User: The target is ornithine aminotransferase from Clonostachys.

Target sequence: MGKKEVMDVIGRGEVLSTYGASPPACAAALAALDVLEEEKISERAERLSALLTKTIKTLNPPHLIEHRGGGMYHTLVIDESKPGVTARRAAVLATLRGVLVGNGFNRLRFSPPITITEEDLVKAVGIIVQALKDVETIGDFPGGEFIN

Starting minibinder sequence: DSSIKYRAELVVPGKGFGDDSYFVLKELERDKENKRVTADLVLNDKNGNEYDVDVSVDMDDVDNLDFTVDDASAKDKIAAHVKAIIKFIVKALQ

Co-folded model of the target and the binder:
Amino acid sequence: MGKKEVMDVIGRGEVLSTYGASPPACAAALAALDVLEEEKISERAERLSALLTKTIKTLNPPHLIEHRGGGMYHTLVIDESKPGVTARRAAVLATLRGVLVGNGFNRLRFSPPITITEEDLVKAVGIIVQALKDVETIGDFPGGEFIN
Amino acid sequence: DSSIKYRAELVVPGKGFGDDSYFVLKELERDKENKRVTADLVLNDKNGNEYDVDVSVDMDDVDNLDFTVDDASAKDKIAAHVKAIIKFIVKALQ
């Protein structure tokens, strides 16, 4: 795993050093600190989820049937009825553009790390929305039928 | 902003080596200021052969891309497919 810059890779799953093993010396004192951190993390997740939802509504992405999820796990259900418009093609474009987005069936799945800045979250959603716009016109992928 | 760099596996099904071929993009770097893209690819054909490919290309002159492959005897065989993959990547980065 190479060195990673936060601005260069946006998406789920690359918060490796945040969970480094710490040898706790006293369970009671650490439990009190853990509760306080969990409340801050939950509040941050709710705030980021609300920002993500607001950004989706503001950008009004094409081909979106439904936005599901909350916290740090969101799903976009895609209308694939137009030629060339699929969740997989959009996920490939977004990922090439620096936002890790998963796909399955007609759904995009986005799980940003809890440490993402609000600015980067808005930028990431913008990249996803632009990918949904661009799949109509980008033409054939090298994989052809498997990507389309 | 001026550069995109990631190290992850992005699997894209390929058609150039047959219906079941695919490529894995392990590392991609775009230098907007110098208009250069470098990529670390693994091509997988339908027979299970793997080709490790390193590419560096000028975004304004994709047709003259240069690449290296771990099996040098395969270079001519895969060149058209590598060019197609890189053209797609450069287009997606525009």
């Amino acid at each position: 795993m190479g060195k990673k810059e936060v601005m260069d890779v946006i998406g789920r799953g690359e918060v490796l050093s945040t969970y480094g093993a710490s040898p706790p010396a006293c369970a009671a004192a650490l439990a009190a600190l853990d509760v306080l951190e969990e409340e801050k993390i939950s509040e941050r997740a709710e705030r980021l989820s609300a920002l993500l939802t607001k950004t989706i509504k503001t950008l009004n992405p094409p081909h979106l049937i439904e936005h599901r999820g909350g916290g740090m796990y969101h799903t976009l259900v895609i209308d694939e009825s137009k030629p060339g418009v699929t969740a997989r093609r959009a996920a490939v474009l977004a990922t090439l553009r620096g936002v890790l987005v998963g796909n399955g069936f007609n759904r995009l799945r986005f799980s940003p790390p809890i440490t993402i800045t609000e600015e980067d979250l808005v930028k990431a959603v913008g990249i996803i929305v632009q990918a949904l716009k661009d799949v109509e016109t980008i033409g054939d992928f090298p994989g052809g039928e498997f990507i389309n | 902003d001026s550069s995109i760099k990631y190290r992850a596996e992005l699997v894209v099904p390929g058609k150039g080596f047959g219906d079941d071929s695919y490529f894995v993009l392990k590392e991609l770097e775009r230098d907007k200021e110098n208009k250069r893209v470098t990529a670390d690819l693994v091509l997988n054909d339908k027979n299970g052969n793997e080709y490790d490919v390193d590419v560096s290309v000028d975004m304004d002159d994709v047709d003259n891309l240069d690449f290296t492959v771990d099996d040098a005897s395969a270079k001519d065989k895969i060149a058209a497919h590598v060019k197609a993959i890189i053209k797609f990547i450069v287009k997606a980065l525009q």

Advisor: Nothing here is measured in an assay; all structures and effects on binding are computed predictions.

User: The first candidate makes the change A92V in the binder's helix. How does it fare?

Advisor: It is expected to be a stronger binder and becomes the current lead. Binder position 92 keeps its backbone hydrogen bond to target R97, and the valine also nestles against target L93, L96, R97 and I138 as the pose shifts. Its branched side chain probably fills a mostly hydrophobic patch that alanine cannot reach.

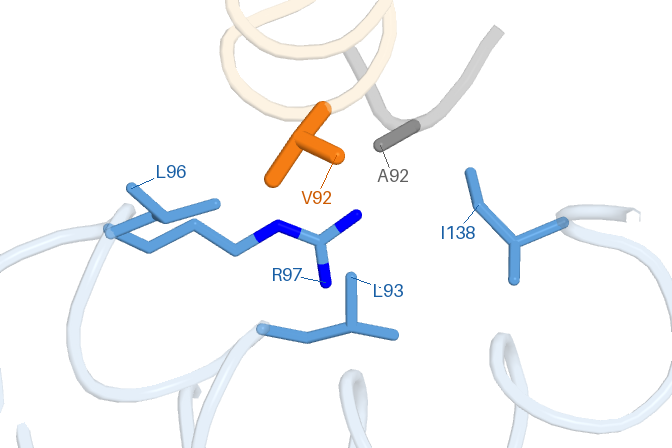
A92V beside target L93, L96, R97 and I138, with the old side chain gray, the new one orange and target residues blue. Here and below, any dashes link polar atoms that lie close in one sampled model; some don't hold up in repeat predictions, and the text doesn't count them.

User: With that valine kept, what about A8E, V11I and K91Q?

Advisor: Predicted affinity is lower, so the current lead stays. In the binder's helix, Q91 still lies against target I138 but loses lysine's hydrogen bond to that residue's backbone. Loop position 8 has no steady target contact either way, and strand position 11 still only grazes target R88. The lost bond may matter, but the pose also shifts and no change is isolated.

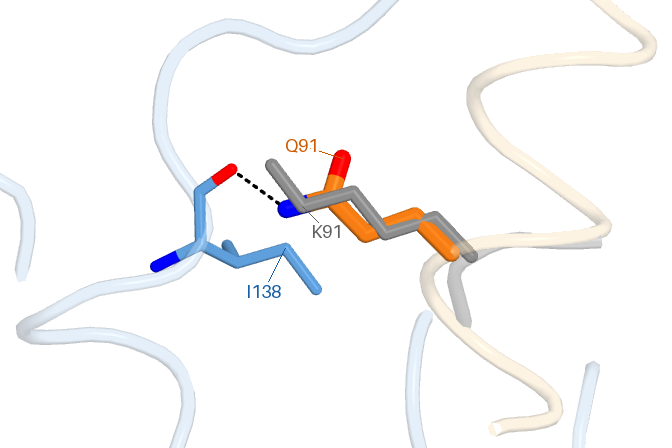
K91Q next to target I138.

User: What happens with V11M and H81D?

Advisor: This candidate outperforms the current lead in silico, and both changes carry forward. On the binder's second strand, M11 rests against target I147, whereas valine only brushed target R88. Helix position 81 makes no steady target contact before or after. The pose shifts, bringing binder L10 against target F146 and binder F88 against target I138 and F146, while binder F23 leaves target P142. Methionine's flexible, nonpolar reach may help, though it cannot be credited alone.

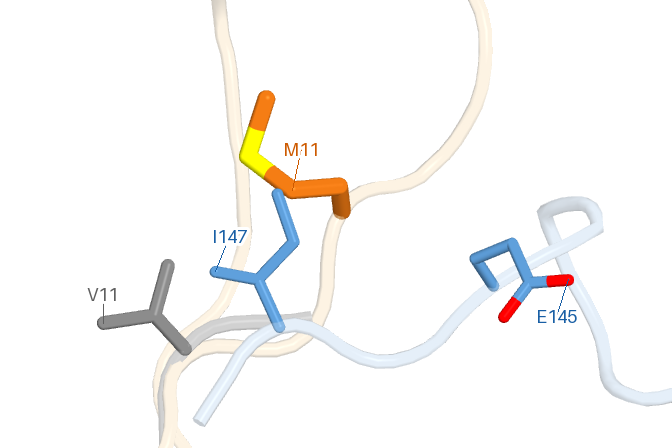
V11M near target E145 and I147, with the old binder laid onto the new pose.

User: And I89A alone, in the helix?

Advisor: The calculation disfavors it. Binder I89 leans on target L96, and alanine loses that contact, probably because it is too short to cover the leucine. Binder Y6 moves from target T95 to R97 and G98, which apparently does not compensate. I89 stays.

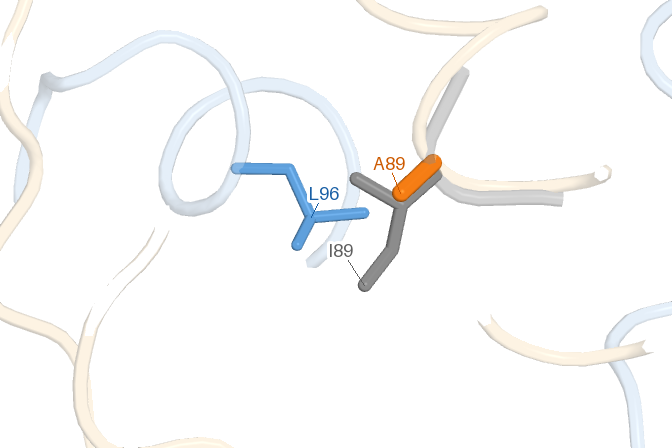
I89A beside target L96.

User: What does K5V do on the first strand?

Advisor: Predicted affinity is about the same, and the change is not kept. Binder K5 only skims target L100, and valine has no steady target contact, so there seems little to gain or lose here.

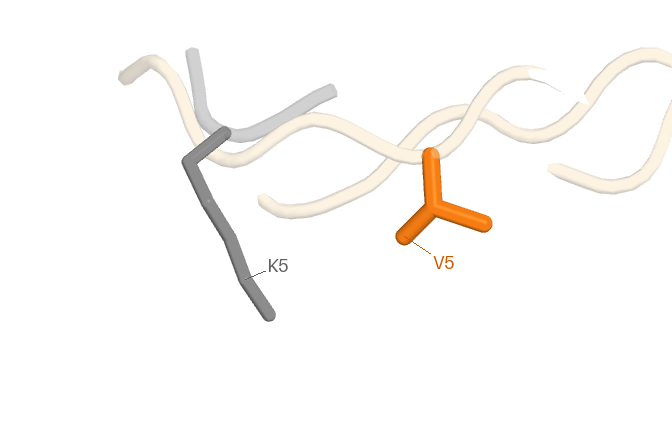
K5V, with the old binder laid onto the new pose and no target residue close enough to draw.

User: How about I4E, next door?

Advisor: It performs about level with the current lead in silico, so I4 stays. The isoleucine sits against target L96, R97 and G98, and glutamate gives up those contacts. Binder Y6 gains target G98, which may offset the loss. A residue can evidently touch the target without being essential.

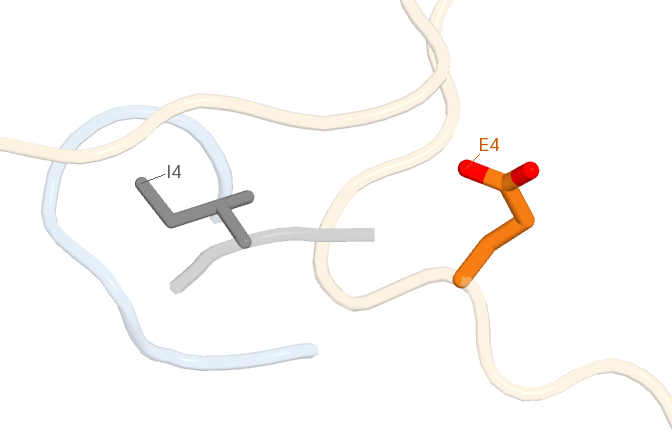
I4E, with the old binder overlaid on the new pose and no target residue near enough to show.

User: The next candidate has L10V, on the second strand. What is predicted?

Advisor: A weaker binder is expected, and L10 is retained. Both side chains meet target F146, but the pose shifts, and binder Y6 trades its contact with target T95 for a hydrogen bond to the backbone of target L96. The contacts do not clearly explain the result; leucine's shape may simply seat the strand better.

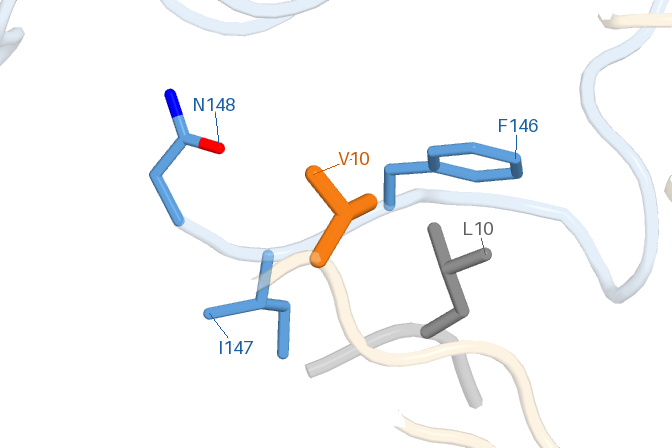
L10V near target F146, I147 and N148, with the old binder laid onto the new pose.

User: What about I85M, I89A and L93F together in the helix?

Advisor: They are predicted to destabilize the complex greatly. In the current lead, binder I85, I89 and L93 meet target P142, L96 and R97 respectively. The candidate cannot be placed reliably on the target, so its contacts are unknown. I89A is already disfavored alone, and the other changes may compound that.

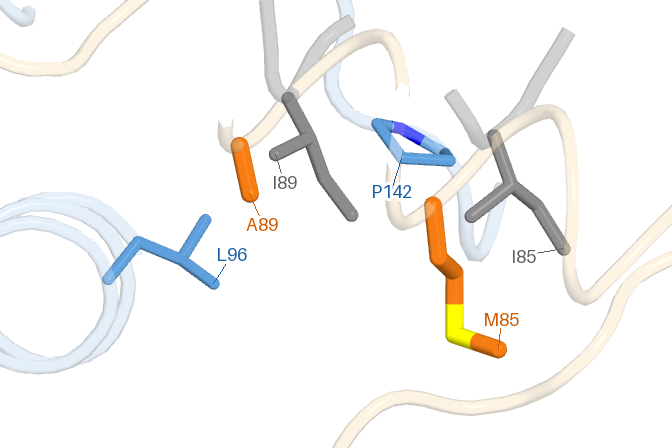
I85M and I89A with target L96 and P142.

User: And L25A, F88L and V92A?

Advisor: Predicted affinity is far lower, and no dependable binding arrangement emerges. Binder L25, on the third strand, only grazes target L96, but binder F88 lies among target I138, F141, P142 and F146, a setting suited to an aromatic ring. V92A also undoes the earlier gain. Shrinking these side chains together probably removes too much hydrophobic surface, though each one's share is unclear.

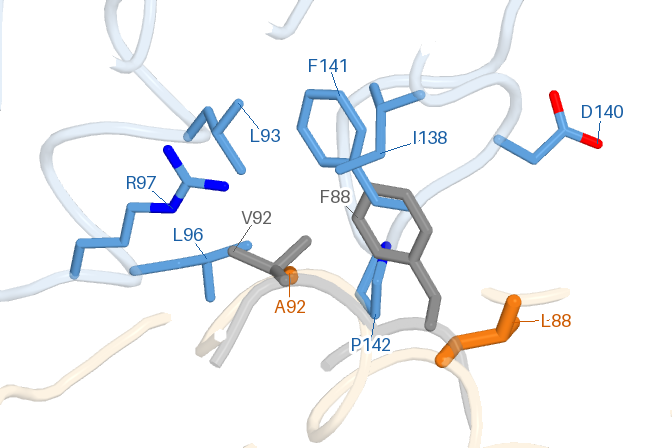
F88L and V92A among target L93, L96, R97, I138, D140, F141 and P142.

User: How do K5R and L25I compare with the current lead?

Advisor: The pair underperforms in silico. Binder position 5 loses its faint touch on target L100, while position 25 still just brushes target L96. The pose shifts, and binder F88 loses target I138 and F146. Even conservative changes may therefore act indirectly, by altering how the helix sits.

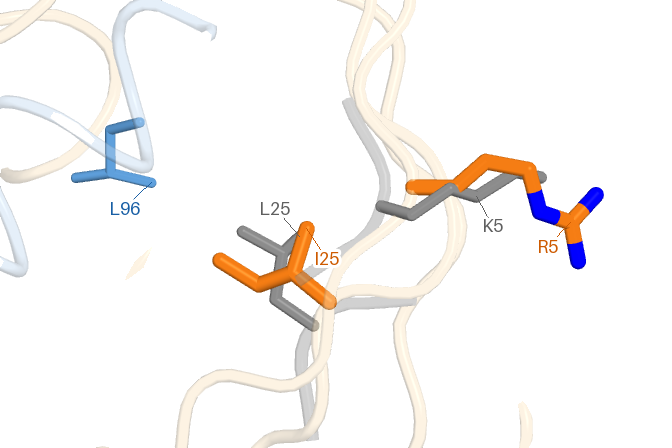
L25I and K5R, shown with target L96.

User: What comes of I4Q, E9L and A84Y?

Advisor: This candidate is strongly disfavored by the calculation, and its placement is uncertain. Beforehand, binder I4 contacts target L96, R97 and G98, strand residue E9 skims target I147 and N148, and helix residue A84 skims target P142. Since position 4 tolerates glutamate, suspicion falls more on the other changes, perhaps on a bulky tyrosine crowding the target loop.

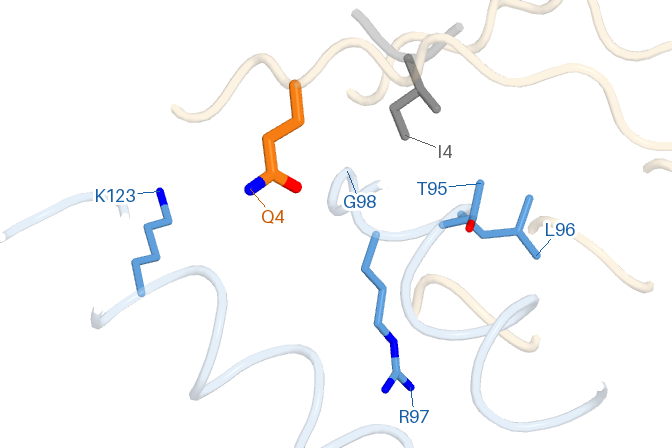
I4Q near target T95, L96, R97, G98 and K123, with the candidate laid onto the earlier pose.

User: And E9N with K91P?

Advisor: It is expected to be a much weaker binder, with no trustworthy pose to inspect. Binder E9 only lightly touches target I147 and N148, whereas K91 rests on target I138 and hydrogen-bonds to its backbone. Proline cannot donate that bond and tends to disrupt helices, making it the likelier cause, though it is not tested alone.

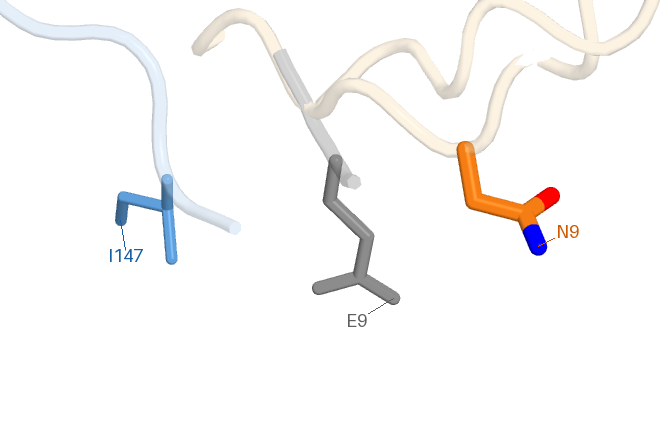
E9N near target I147, with the candidate laid onto the earlier pose.

User: What is the prediction for Y6M, F88R and I89E?

Advisor: It is for a large destabilization of the complex, with no reliable placement. In the current lead, binder Y6 meets target T95, F88 occupies the patch around target F141 and F146, and I89 covers target L96. Burying charges against those nonpolar surfaces would probably be costly, and losing the tyrosine may contribute.

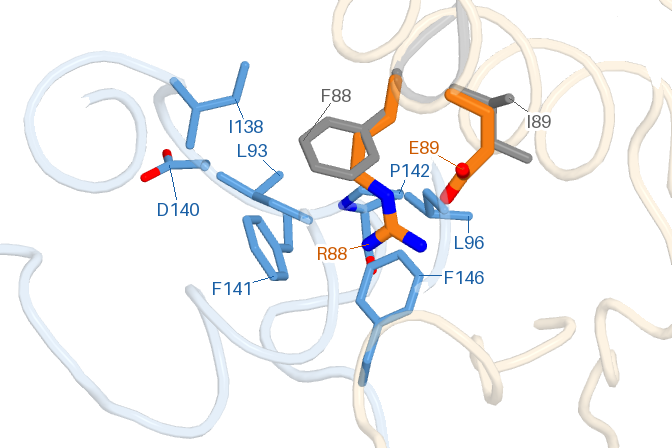
F88R and I89E laid onto the earlier pose, with target L93, L96, I138, D140, F141, P142 and F146.

User: How does a candidate with S3T, A8V and V12I fare?

Advisor: Its predicted affinity is much higher, and it becomes the current lead. On the second strand, I12 reaches target F146, where valine had no steady contact. Loop position 8 goes from grazing target N148 to grazing T95 and L96, while position 3 still has no steady target contact. Binder Y6 leaves target T95, settles against R97 and G98, and hydrogen-bonds to the backbone of L96. Extra nonpolar contact with target F146 and the reseated tyrosine plausibly help, but no single change is isolated.

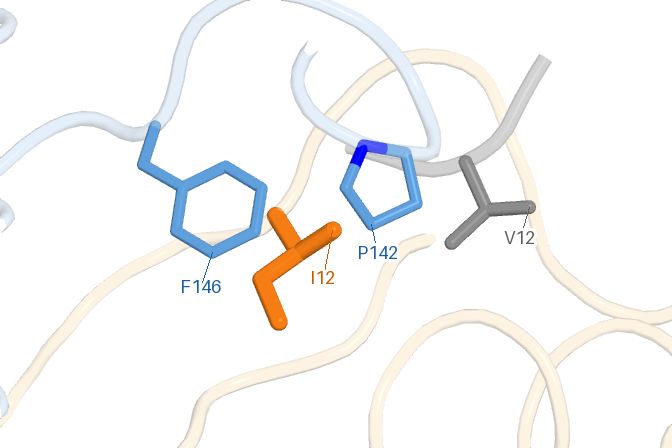
V12I near target P142 and F146, with the old binder laid onto the new pose.

User: Building on that, what about I85R and L93F?

Advisor: The pair underperforms by a wide margin in silico and cannot be positioned with confidence. Binder I85 lightly touches target P142, and binder L93 lies along target R97. A charge near the proline or a rigid ring near the helix end might fit poorly, but there are no new contacts to settle the question.

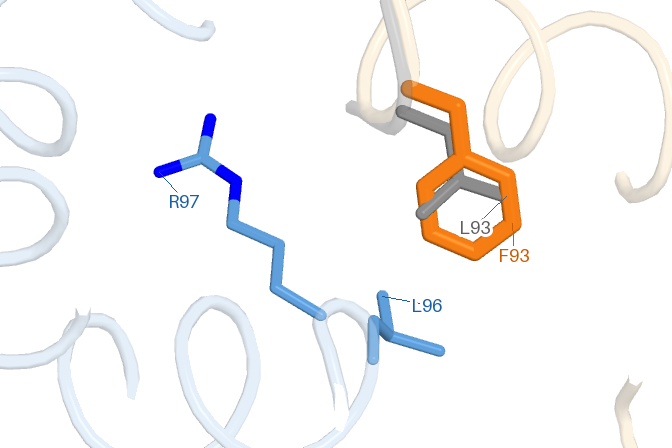
L93F near target L96 and R97, with the candidate laid onto the earlier pose.

User: And L10F by itself?

Advisor: The calculation strongly disfavors it. Phenylalanine keeps leucine's contacts with target V92, T95, L96 and N148 and adds F146. However, binder M11 loses target I147, P13 loses target E145, and K15 loses target G143. The larger ring seems to pry the neighboring strand and loop away. Together with L10V, this suggests a site fitted to leucine's size and shape.

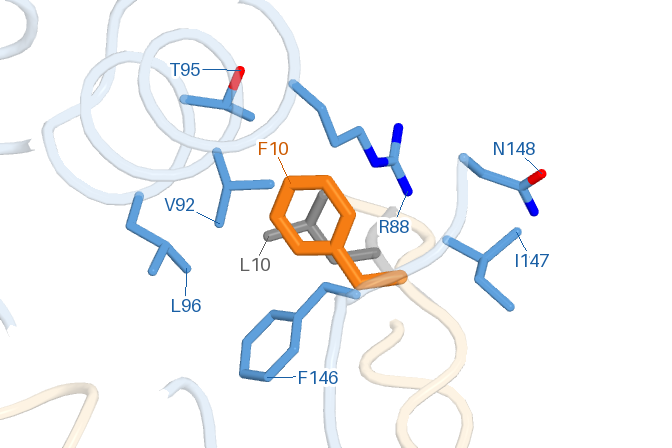
L10F among target R88, V92, T95, L96, F146, I147 and N148.

User: What happens with P13F, A84L and L93Y?

Advisor: A much weaker binder is expected. Binder loop position 13 moves from target E145 to P142, which L84 also meets more fully than alanine did. Binder position 93 gives up target R97 and only brushes L96. As the pose shifts, binder Y6 stops packing against target L96 and R97, and binder L10 loses target V92. Added bulk around target P142 may tilt the binder off the target helix.

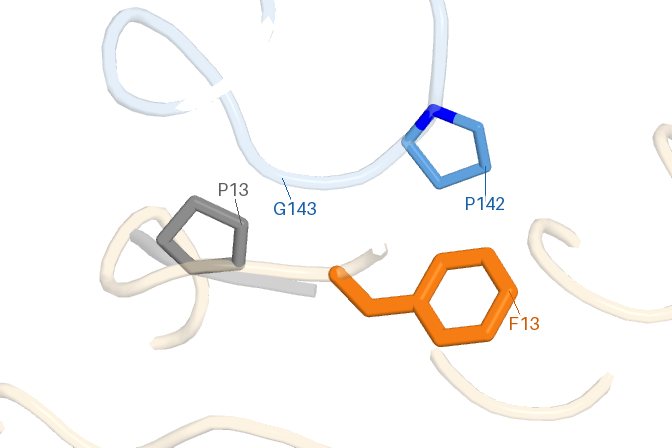
P13F near target P142 and G143, with the old binder laid onto the new pose.

User: What about Y6Q with V92F?

Advisor: Predicted affinity is far lower, with no credible pose, so the current lead stands. Y6Q removes the ring lying against target L96, R97 and G98. V92F puts a much larger group where valine fits among target L93, L96, R97 and I138. Lost packing, overfilling or both could be responsible.

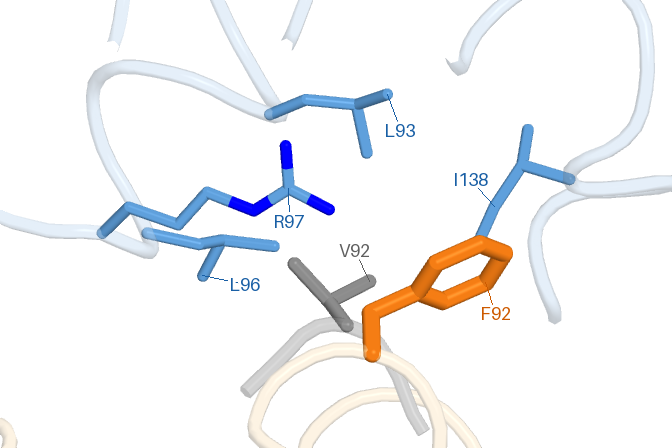
V92F laid onto the earlier pose, with target L93, L96, R97 and I138.

User: Which design is best overall, and what does this target want from a binder?

Advisor: The best carries S3T, A8V, V11M, V12I, H81D and A92V. Its predicted affinity is far higher than the starting design's, and its interface is modelled with confidence.

Final sequence: DSTIKYRVELMIPGKGFGDDSYFVLKELERDKENKRVTADLVLNDKNGNEYDVDVSVDMDDVDNLDFTVDDASAKDKIAADVKAIIKFIVKVLQ

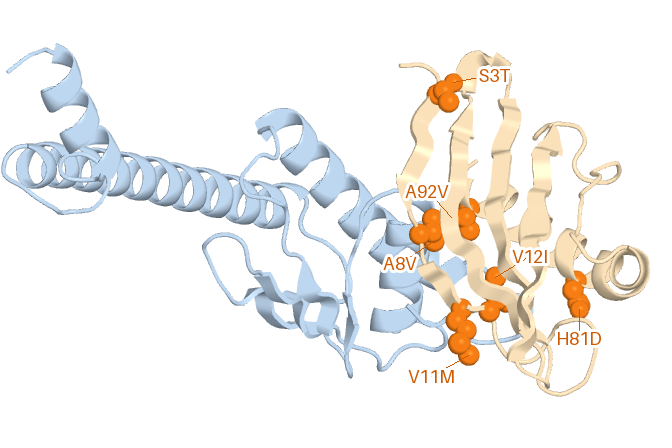
The final complex, with the target pale blue, the binder pale orange and side chains that differ from the start as orange spheres.

The predictions favor closely fitted, largely nonpolar coverage of the target's helix at V92 to R97 and its loop at I138 to N148. On the binder's helix, that means aromatic F88 against target F141 and F146, compact V92 beside target L96 and I138, L93 along target R97, and K91 donating a hydrogen bond to the backbone of target I138. Isoleucine is preferred to alanine at binder position 89.

On the binder's strands, they favor Y6 for packing and a hydrogen bond at target L96, leucine over valine or phenylalanine at position 10, and nonpolar M11 and I12 reaching target I147 and F146. M11 also pairs its backbone with target I147, while binder P13 and K15 meet target E145 and G143. Binder positions 4 and 5 appear more tolerant.

The calculations argue against resizing binder L10 or trimming I89. Less certainly, because those changes come in combinations, they disfavor charges on the binder helix's nonpolar face, proline within it, and bulkier groups at binder positions 13, 84, 92 and 93.